# A nanobody against 2-iminobutanoate/2-iminopropanoate deaminase

The target is 2-iminobutanoate/2-iminopropanoate deaminase: MQPLIHARDIQGTPHPGHYSHYALSSGLMFISGLLPVTPAGEMRNTASFAEQTSQVLANLEACLQQEGLNKHHLVMVRVYLADVGLWAEFNRLYAQWLGEWKPARAIMPVPELHYGVLLEVEATAATGR

The starting nanobody, numbered sequentially along its chain: QVQLQESGGGLVQAGGSLRLSCAVSGSIFRFVYMGWYRQAPGKQREFVASILDDGATLYRDSVKGRFTISRDNAKNTVYLQMNSLKPEDTAVYYCNAGYVSKANKRDRYDYWGQGTQVTVSS

The predicted pose of the binder on its target:
């Protein structure tokens, strides 16, 4: 009997905590809040905002690619910022990364993020079939 | 001021073990990680292991299962237990700690120890 839900991690990329990088169910891919952890296992929580953003978006893309998807499969992107003053820079980096595709999006400034990171991103993608 | 003092390096035969220690003193900022990096001659410094502010650990793949990072909060000391050592583990090992400002969340600080030599003979 096959499970209704498949929970998976990005091959070779670790993460702290009790969760999977993403789960698949009902034609959707639910991507956990991604942190700026490198493929080498390094938590980049003291890096610049631009570096943390680049790593988090790379991790998001790695989740999609592992399932044969790309950023055009994104349905919803939720962004948590440790400081509202980072909003404009995030917008610029996000638009540059995503290009012309404009999935649903929410950006929420929060008082603090785990490990002192400056951003965390979760997302939902459509798997197609 | 944050100051880091490593100890425990040395010469060991392949397959052997070493335990590195790093005593950390001082802090005016929020601690967010402590960890170890290493640098072999002529190579770039590379991440080895870290322990995060909630106790979660992260490892470079090549050391996972052989190395264990831990922290003694009472002594403010981080340890790296290195088992099943290989000649490719030979390097200067650096203790590293990361902090963020409590007053300005964008201010980020990294502090480094002086390094301790680990040599694994074949």
């Amino acid at each position: 009997m096959q499970p209704l839900i498949h929970a998976r991690d990005i091959q070779g990329t670790p993460h702290p905590g009790h969760y999977s990088h993403y789960a698949l169910s009902s034609g959707l891919m639910f991507i956990s809040g991604l942190l700026p952890v490198t493929p080498a296992g390094e938590m980049r929580n003291t890096a610049s905002f631009a570096e943390q953003t680049s790593q988090v978006l790379a991790n998001l893309e790695a989740c999609l690619q592992q399932e044969g998807l790309n950023k055009h499969h994104l349905v919803m992107v939720r962004v948590y910022l440790a400081d509202v003053g980072l909003w404009a820079e995030f917008n610029r980096l996000y638009a540059q990364w995503l290009g012309e595709w404009k999935p649903a999006r929410a950006i929420m400034p929060v008082p603090e993020l785990h490990y002192g990171v400056l951003l965390e991103v979760e997302a939902t993608a459509a798997t197609g079939r | 001021q944050v100051q880091l003092q490593e100890s425990g390096g040395g010469l060991v035969q392949a397959g052997g073990s070493l335990r590195l220690s790093c005593a950390v003193s001082g802090s005016i900022f929020r601690f967010v990680y402590m960890g170890w990096y290493r640098q072999a001659p002529g190579k770039q410094r590379e991440f080895v292991a870290s322990i995060l502010d909630d106790g979660a650990t992260l490892y470079r793949d090549s050391v996972k299962g052989r190395f264990t990072i831990s922290r003694d909060n009472a002594k403010n000391t981080v340890y790296l237990q290195m088992n099943s050592l290989k000649p490719e583990d030979t390097a200067v090992y650096y203790c590293n700690a990361g902090y963020v400002s409590k007053a300005n969340k964008r201010d980020r600080y990294d502090y480094w120890g002086q390094g301790t030599q680990v040599t694994v003979s074949s």

All structures and all gains or losses in binding are computed predictions, untested by measurement.

## The CDRs around target T46

What does R108F do to the nanobody's CDR3? The variant ranks far worse than the start, which remains the working design. The arginine hydrogen-bonds to the backbone of target N45 and G116 and lies against T46 and L118. Phenylalanine cannot make those bonds and its ring may fit poorly, but the variant cannot be placed reliably on the target.

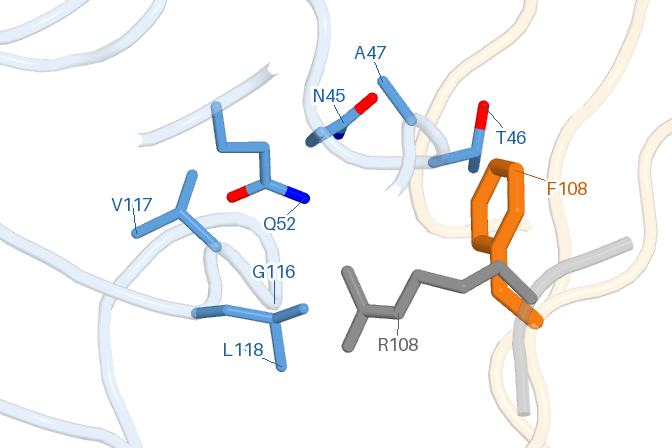
R108F laid onto the earlier pose, with the old side chain gray, the new one orange and target residues, including N45, T46 and G116, blue. Here and below, any dashes link polar atoms that lie close in one sampled model; the text follows the consensus of the predictions, so the two can differ.

How do Y33F/D53R fare in CDR1 and CDR2? Predicted affinity is lower. F33 keeps the tyrosine's contact with target T46 and adds N45, while R53 gives up the aspartate's packing on target Y115 and only grazes E112. Binder R30 also loses its salt bridge to target E112. Either substitution could be responsible.

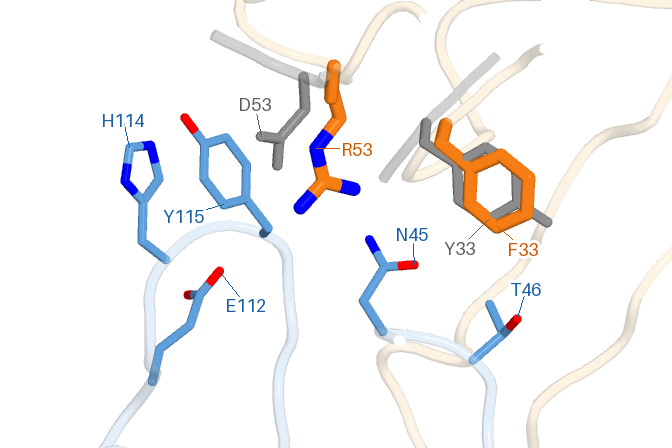
Y33F/D53R with target N45, T46, E112 and Y115.

What about D53S/R108K? This variant scores below the working design. Serine hardly reaches target Y115, where the aspartate rested. Lysine keeps the positive charge and lies along target T46, A47 and L118, but without the arginine's backbone hydrogen bonds. The two losses cannot be separated here.

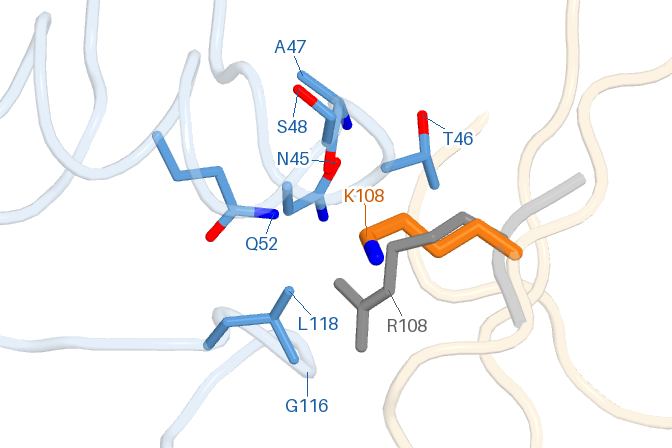
R108K with target N45, T46, A47 and L118.

What happens with D110H, near the end of CDR3? Predicted affinity is much lower. Histidine keeps the aspartate's hydrogen bond to target T46 and adds packing and a backbone bond there, while binder R30 loses its bridge to target E112. These contacts do not readily explain so large a drop.

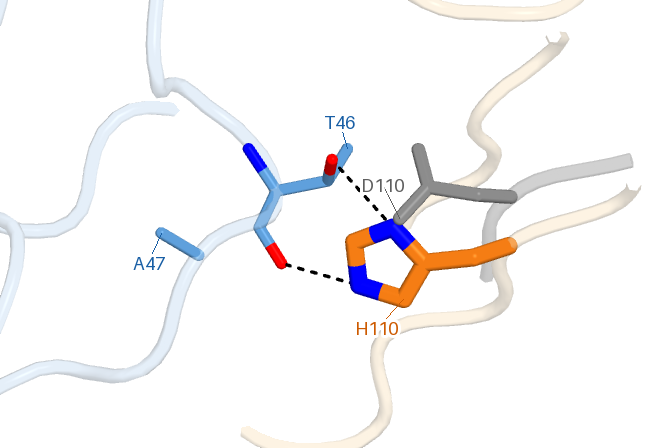
D110H with target T46 and A47.

## CDR1, CDR2 and their neighbours

Where does F29H/Y59T land? It ranks better and becomes the working design. Neither residue at CDR1 position 29 touches the target steadily, and in CDR2 the tyrosine's glancing contacts with target P14, A40 and G41 shrink to A40 alone. The contacts explain little, and neither substitution can be credited separately. The bridge from binder R30 to target E112 disappears again, so it seems dispensable.

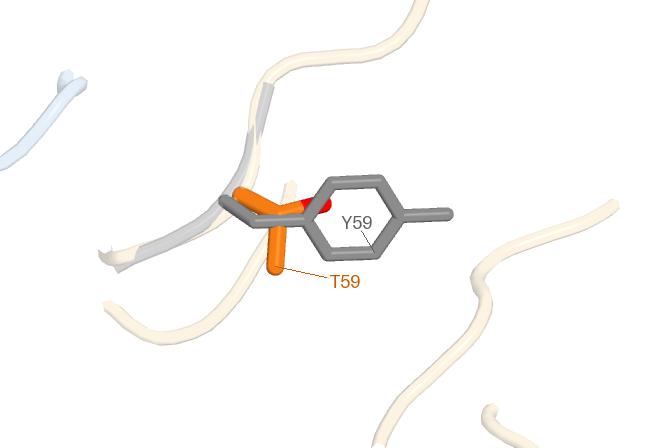
Y59T, with no target residue near enough to draw.

How does the design respond to V32A/G98E? It scores far below the working design, and its position on the target is uncertain. Binder V32 had rested on target N45 and Y115, and G98, in CDR3, had skimmed T46. Alanine offers less nonpolar surface, and glutamate may force a charge into a tight space.

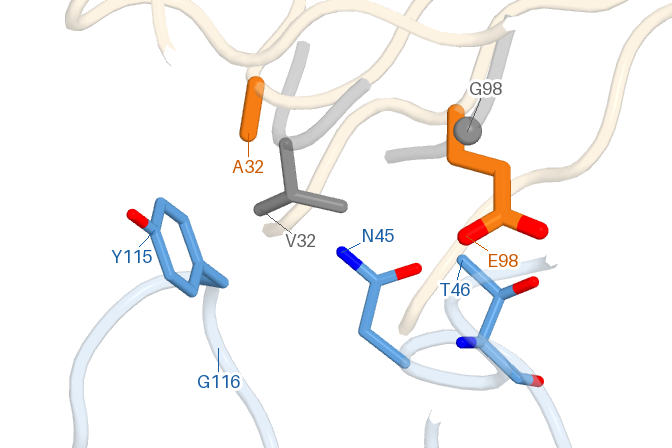
V32A/G98E laid onto the earlier pose, with target N45, T46 and Y115.

What does Y33Q bring to CDR1? Predicted affinity is higher, and the substitution joins F29H/Y59T in the working design. The tyrosine lay against target T46, whereas glutamine only brushes N45. Binder D110 now packs on T46, and binder L58 leaves target M43. Removing the ring may let CDR3 settle closer to the threonine.

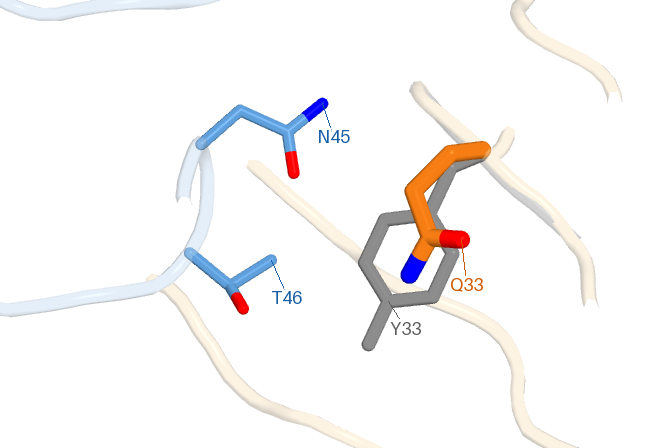
Y33Q with target N45 and T46.

And L58K, in CDR2? It ranks far worse. Leucine covers target P14 and H15, while lysine lies against G41 instead. Binder L52 also loses target P16, and binder D54 stops packing on target H114. This proline-rich loop probably prefers a nonpolar partner, which may steady the neighbouring contacts.

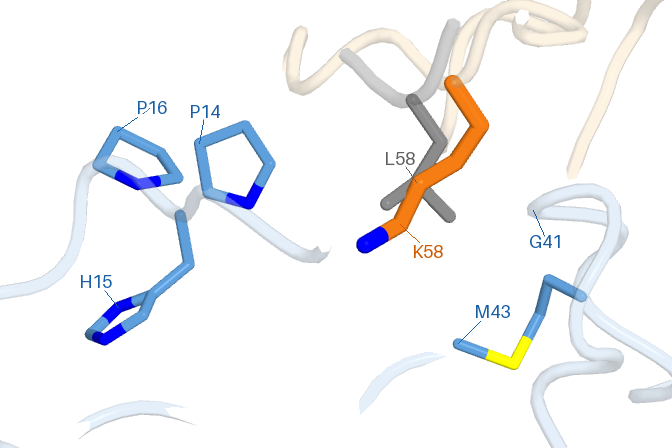
L58K with target P14, H15, P16 and G41.

## CDR3 and the rim of the interface

What comes of R30S/Y109T? The variant scores about level with the working design and is not kept. Binder position 30 has no steady contact before or after, and both tyrosine and threonine at 109 merely graze target T46, so there seems little to lose.

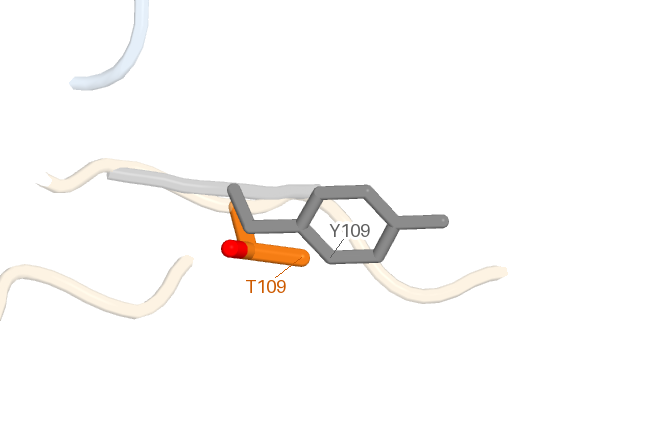
Y109T, with no target residue in drawing range.

How does D107K/D110E compare? Predicted affinity is essentially unchanged, and the working design stays. The charge reversal at binder 107 involves no lasting contact. Glutamate at 110 loses the packing on target T46 but keeps the hydrogen bond, suggesting that either carboxylate serves.

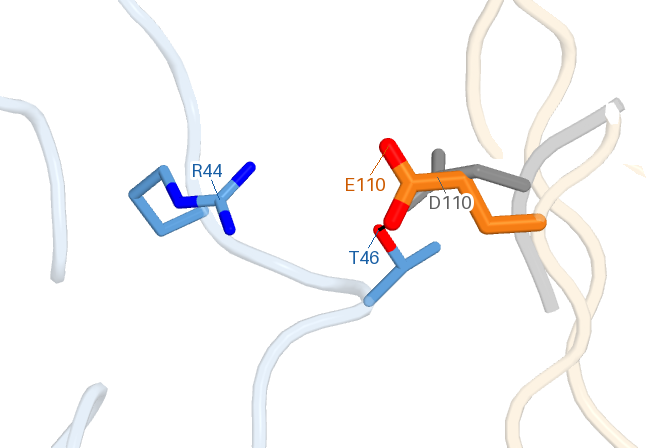
D110E with target R44 and T46.

Does the added charge of Y109R matter? The variant ranks about the same and is set aside. Arginine, like tyrosine, only skims target T46 and finds no acidic partner.

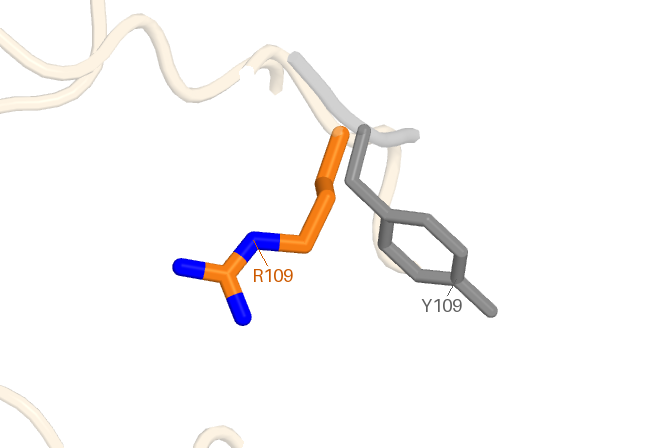
Y109R, with no target residue close enough to show.

What does D110Y do? It scores far below the working design. Tyrosine lies against target T46 but loses the aspartate's hydrogen bond, and binder K105 stops packing on target A82. Binder R30, L58 and R106 gain contacts with target E112, M43 and G85 respectively, without making up the difference. Since histidine also fared badly while keeping a bond to T46, ring bulk or the lost negative charge is the likelier shared cause.

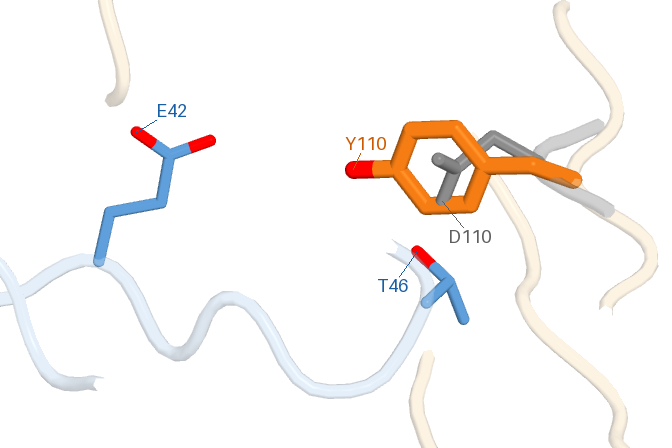
D110Y with target E42 and T46.

What if T59Y/R106A restores a tyrosine and trims CDR3? Predicted affinity barely moves, and neither substitution is kept. Y59 adds a faint touch of target G41 to those the threonine now makes with P14 and A40. Alanine gives up the arginine's salt bridge to target D83 and its packing on L86. Those contacts appear optional, unless the substitutions offset each other.

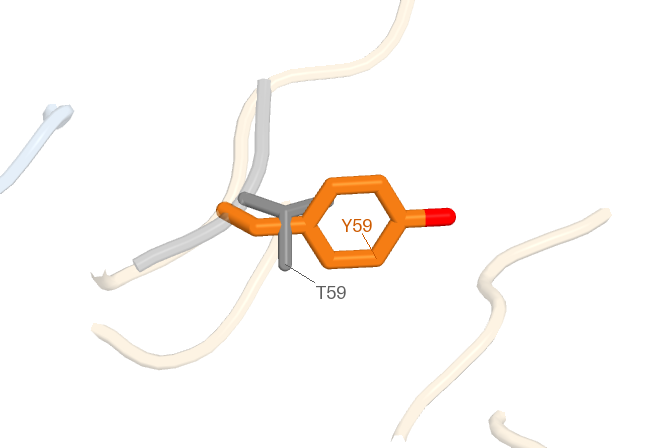
T59Y, with no target residue near enough to appear.

How does G98Q fare at the base of CDR3? It ranks worse. Glutamine packs on target T46, which glycine scarcely reached, while binder Q33 gains a hydrogen bond to the backbone of target M43 and binder L58 returns to that methionine. Added contacts do not explain a loss; the loop may need glycine's small size or flexibility.

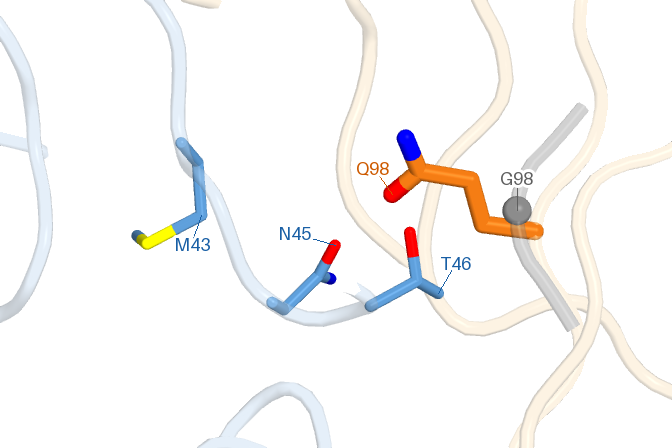
G98Q with target M43, N45 and T46.

What follows when R108G removes a side chain altogether? The variant scores about the same as the working design, which is retained. The bonds to target N45 and G116 and the packing on L118 vanish, leaving a light touch on T46. The arginine's contacts therefore seem unnecessary here, and phenylalanine's problem may have been its bulk, although it was tried in an earlier design.

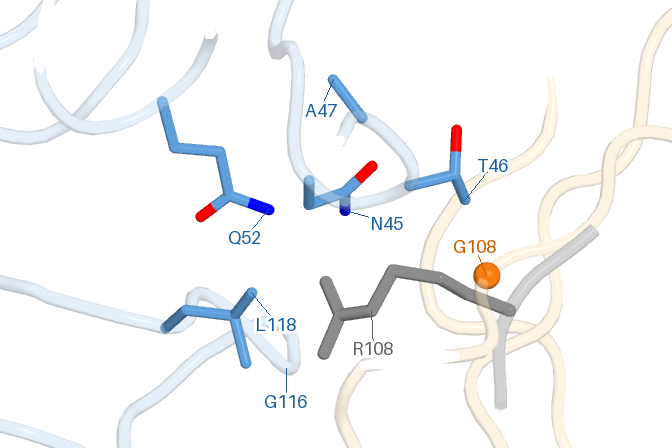
R108G with target N45, T46, G116 and L118.

## Around target N45, T46 and Y115

Where does V32I/R108N stand? Its predicted affinity is lower. Isoleucine meets target N45 and Y115 as valine did, and asparagine trades the arginine's contacts for packing and a backbone hydrogen bond at target T46. Given the glycine result, crowding by isoleucine or a poor fit of asparagine is more plausible than the absence of arginine.

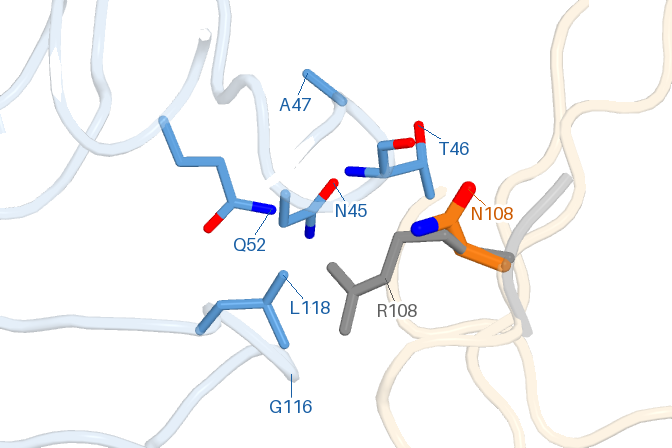
R108N with target N45, T46 and G116.

What about Y109M? It ranks level with the working design and is not adopted. Methionine brushes target T46 just as tyrosine does, consistent with a position indifferent to side-chain chemistry.

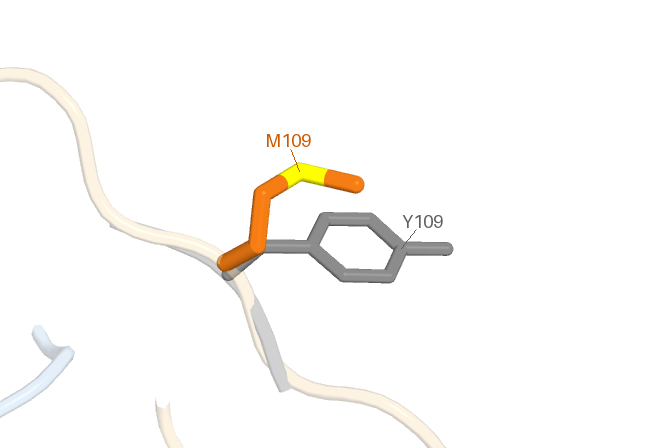
Y109M, with no target residue within drawing distance.

How does L52S/D110R turn out? It scores below the working design. Serine keeps the leucine's contact with target Y115 but loses P16 and M43, and binder V32 and D54 both let go of Y115. R110 holds target T46 as the aspartate did and adds a hydrogen bond to N45, while binder A56, L58 and R106 pick up target Y115, M43 and E89 respectively. Either the thinner nonpolar packing or the missing carboxylate could account for the decline.

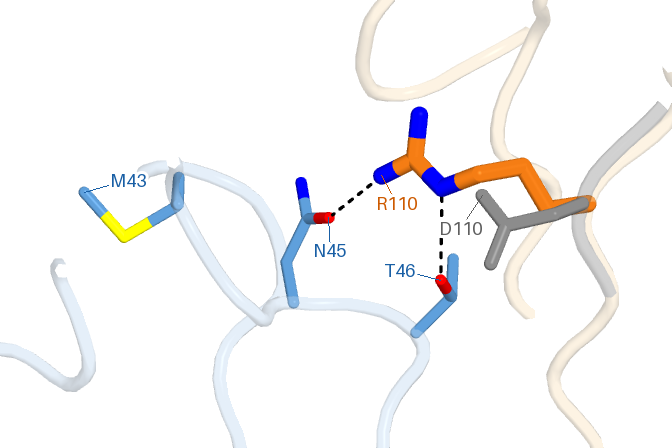
D110R with target M43, N45 and T46.

## The whole interface

The best design carries F29H/Y33Q/Y59T and ranks far better than the start: QVQLQESGGGLVQAGGSLRLSCAVSGSIHRFVQMGWYRQAPGKQREFVASILDDGATLTRDSVKGRFTISRDNAKNTVYLQMNSLKPEDTAVYYCNAGYVSKANKRDRYDYWGQGTQVTVSS

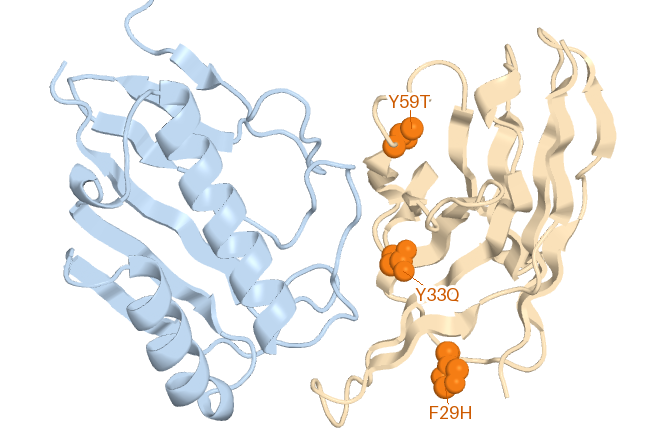
The final complex, with the target pale blue, the binder pale orange and F29H/Y33Q/Y59T as orange spheres.

The predictions favor nonpolar side chains against the target's loops: binder L58 on P14 and H15 and, on evidence from paired substitutions, binder L52 on P16, M43 and Y115 and binder V32 on N45 and Y115. Around target T46 they favor a carboxylate at binder 110, glycine at 98 and glutamine over tyrosine at 33.

The modelled interface also uses framework Y37 and F47 against target E42, binder D53 and D54 against target Y115, and binder K102 and K105 against target E112 and the backbone of A82 and P111, though no variant isolates their value. Binder position 109 tolerates varied chemistry, and the arginines at 30, 106 and 108 appear expendable.

The predictions argue against rings at binder 108 or 110, a long side chain at 98 and lysine at 58. Around target T46, they seem to favor side chains that fit without crowding over those that simply add contacts.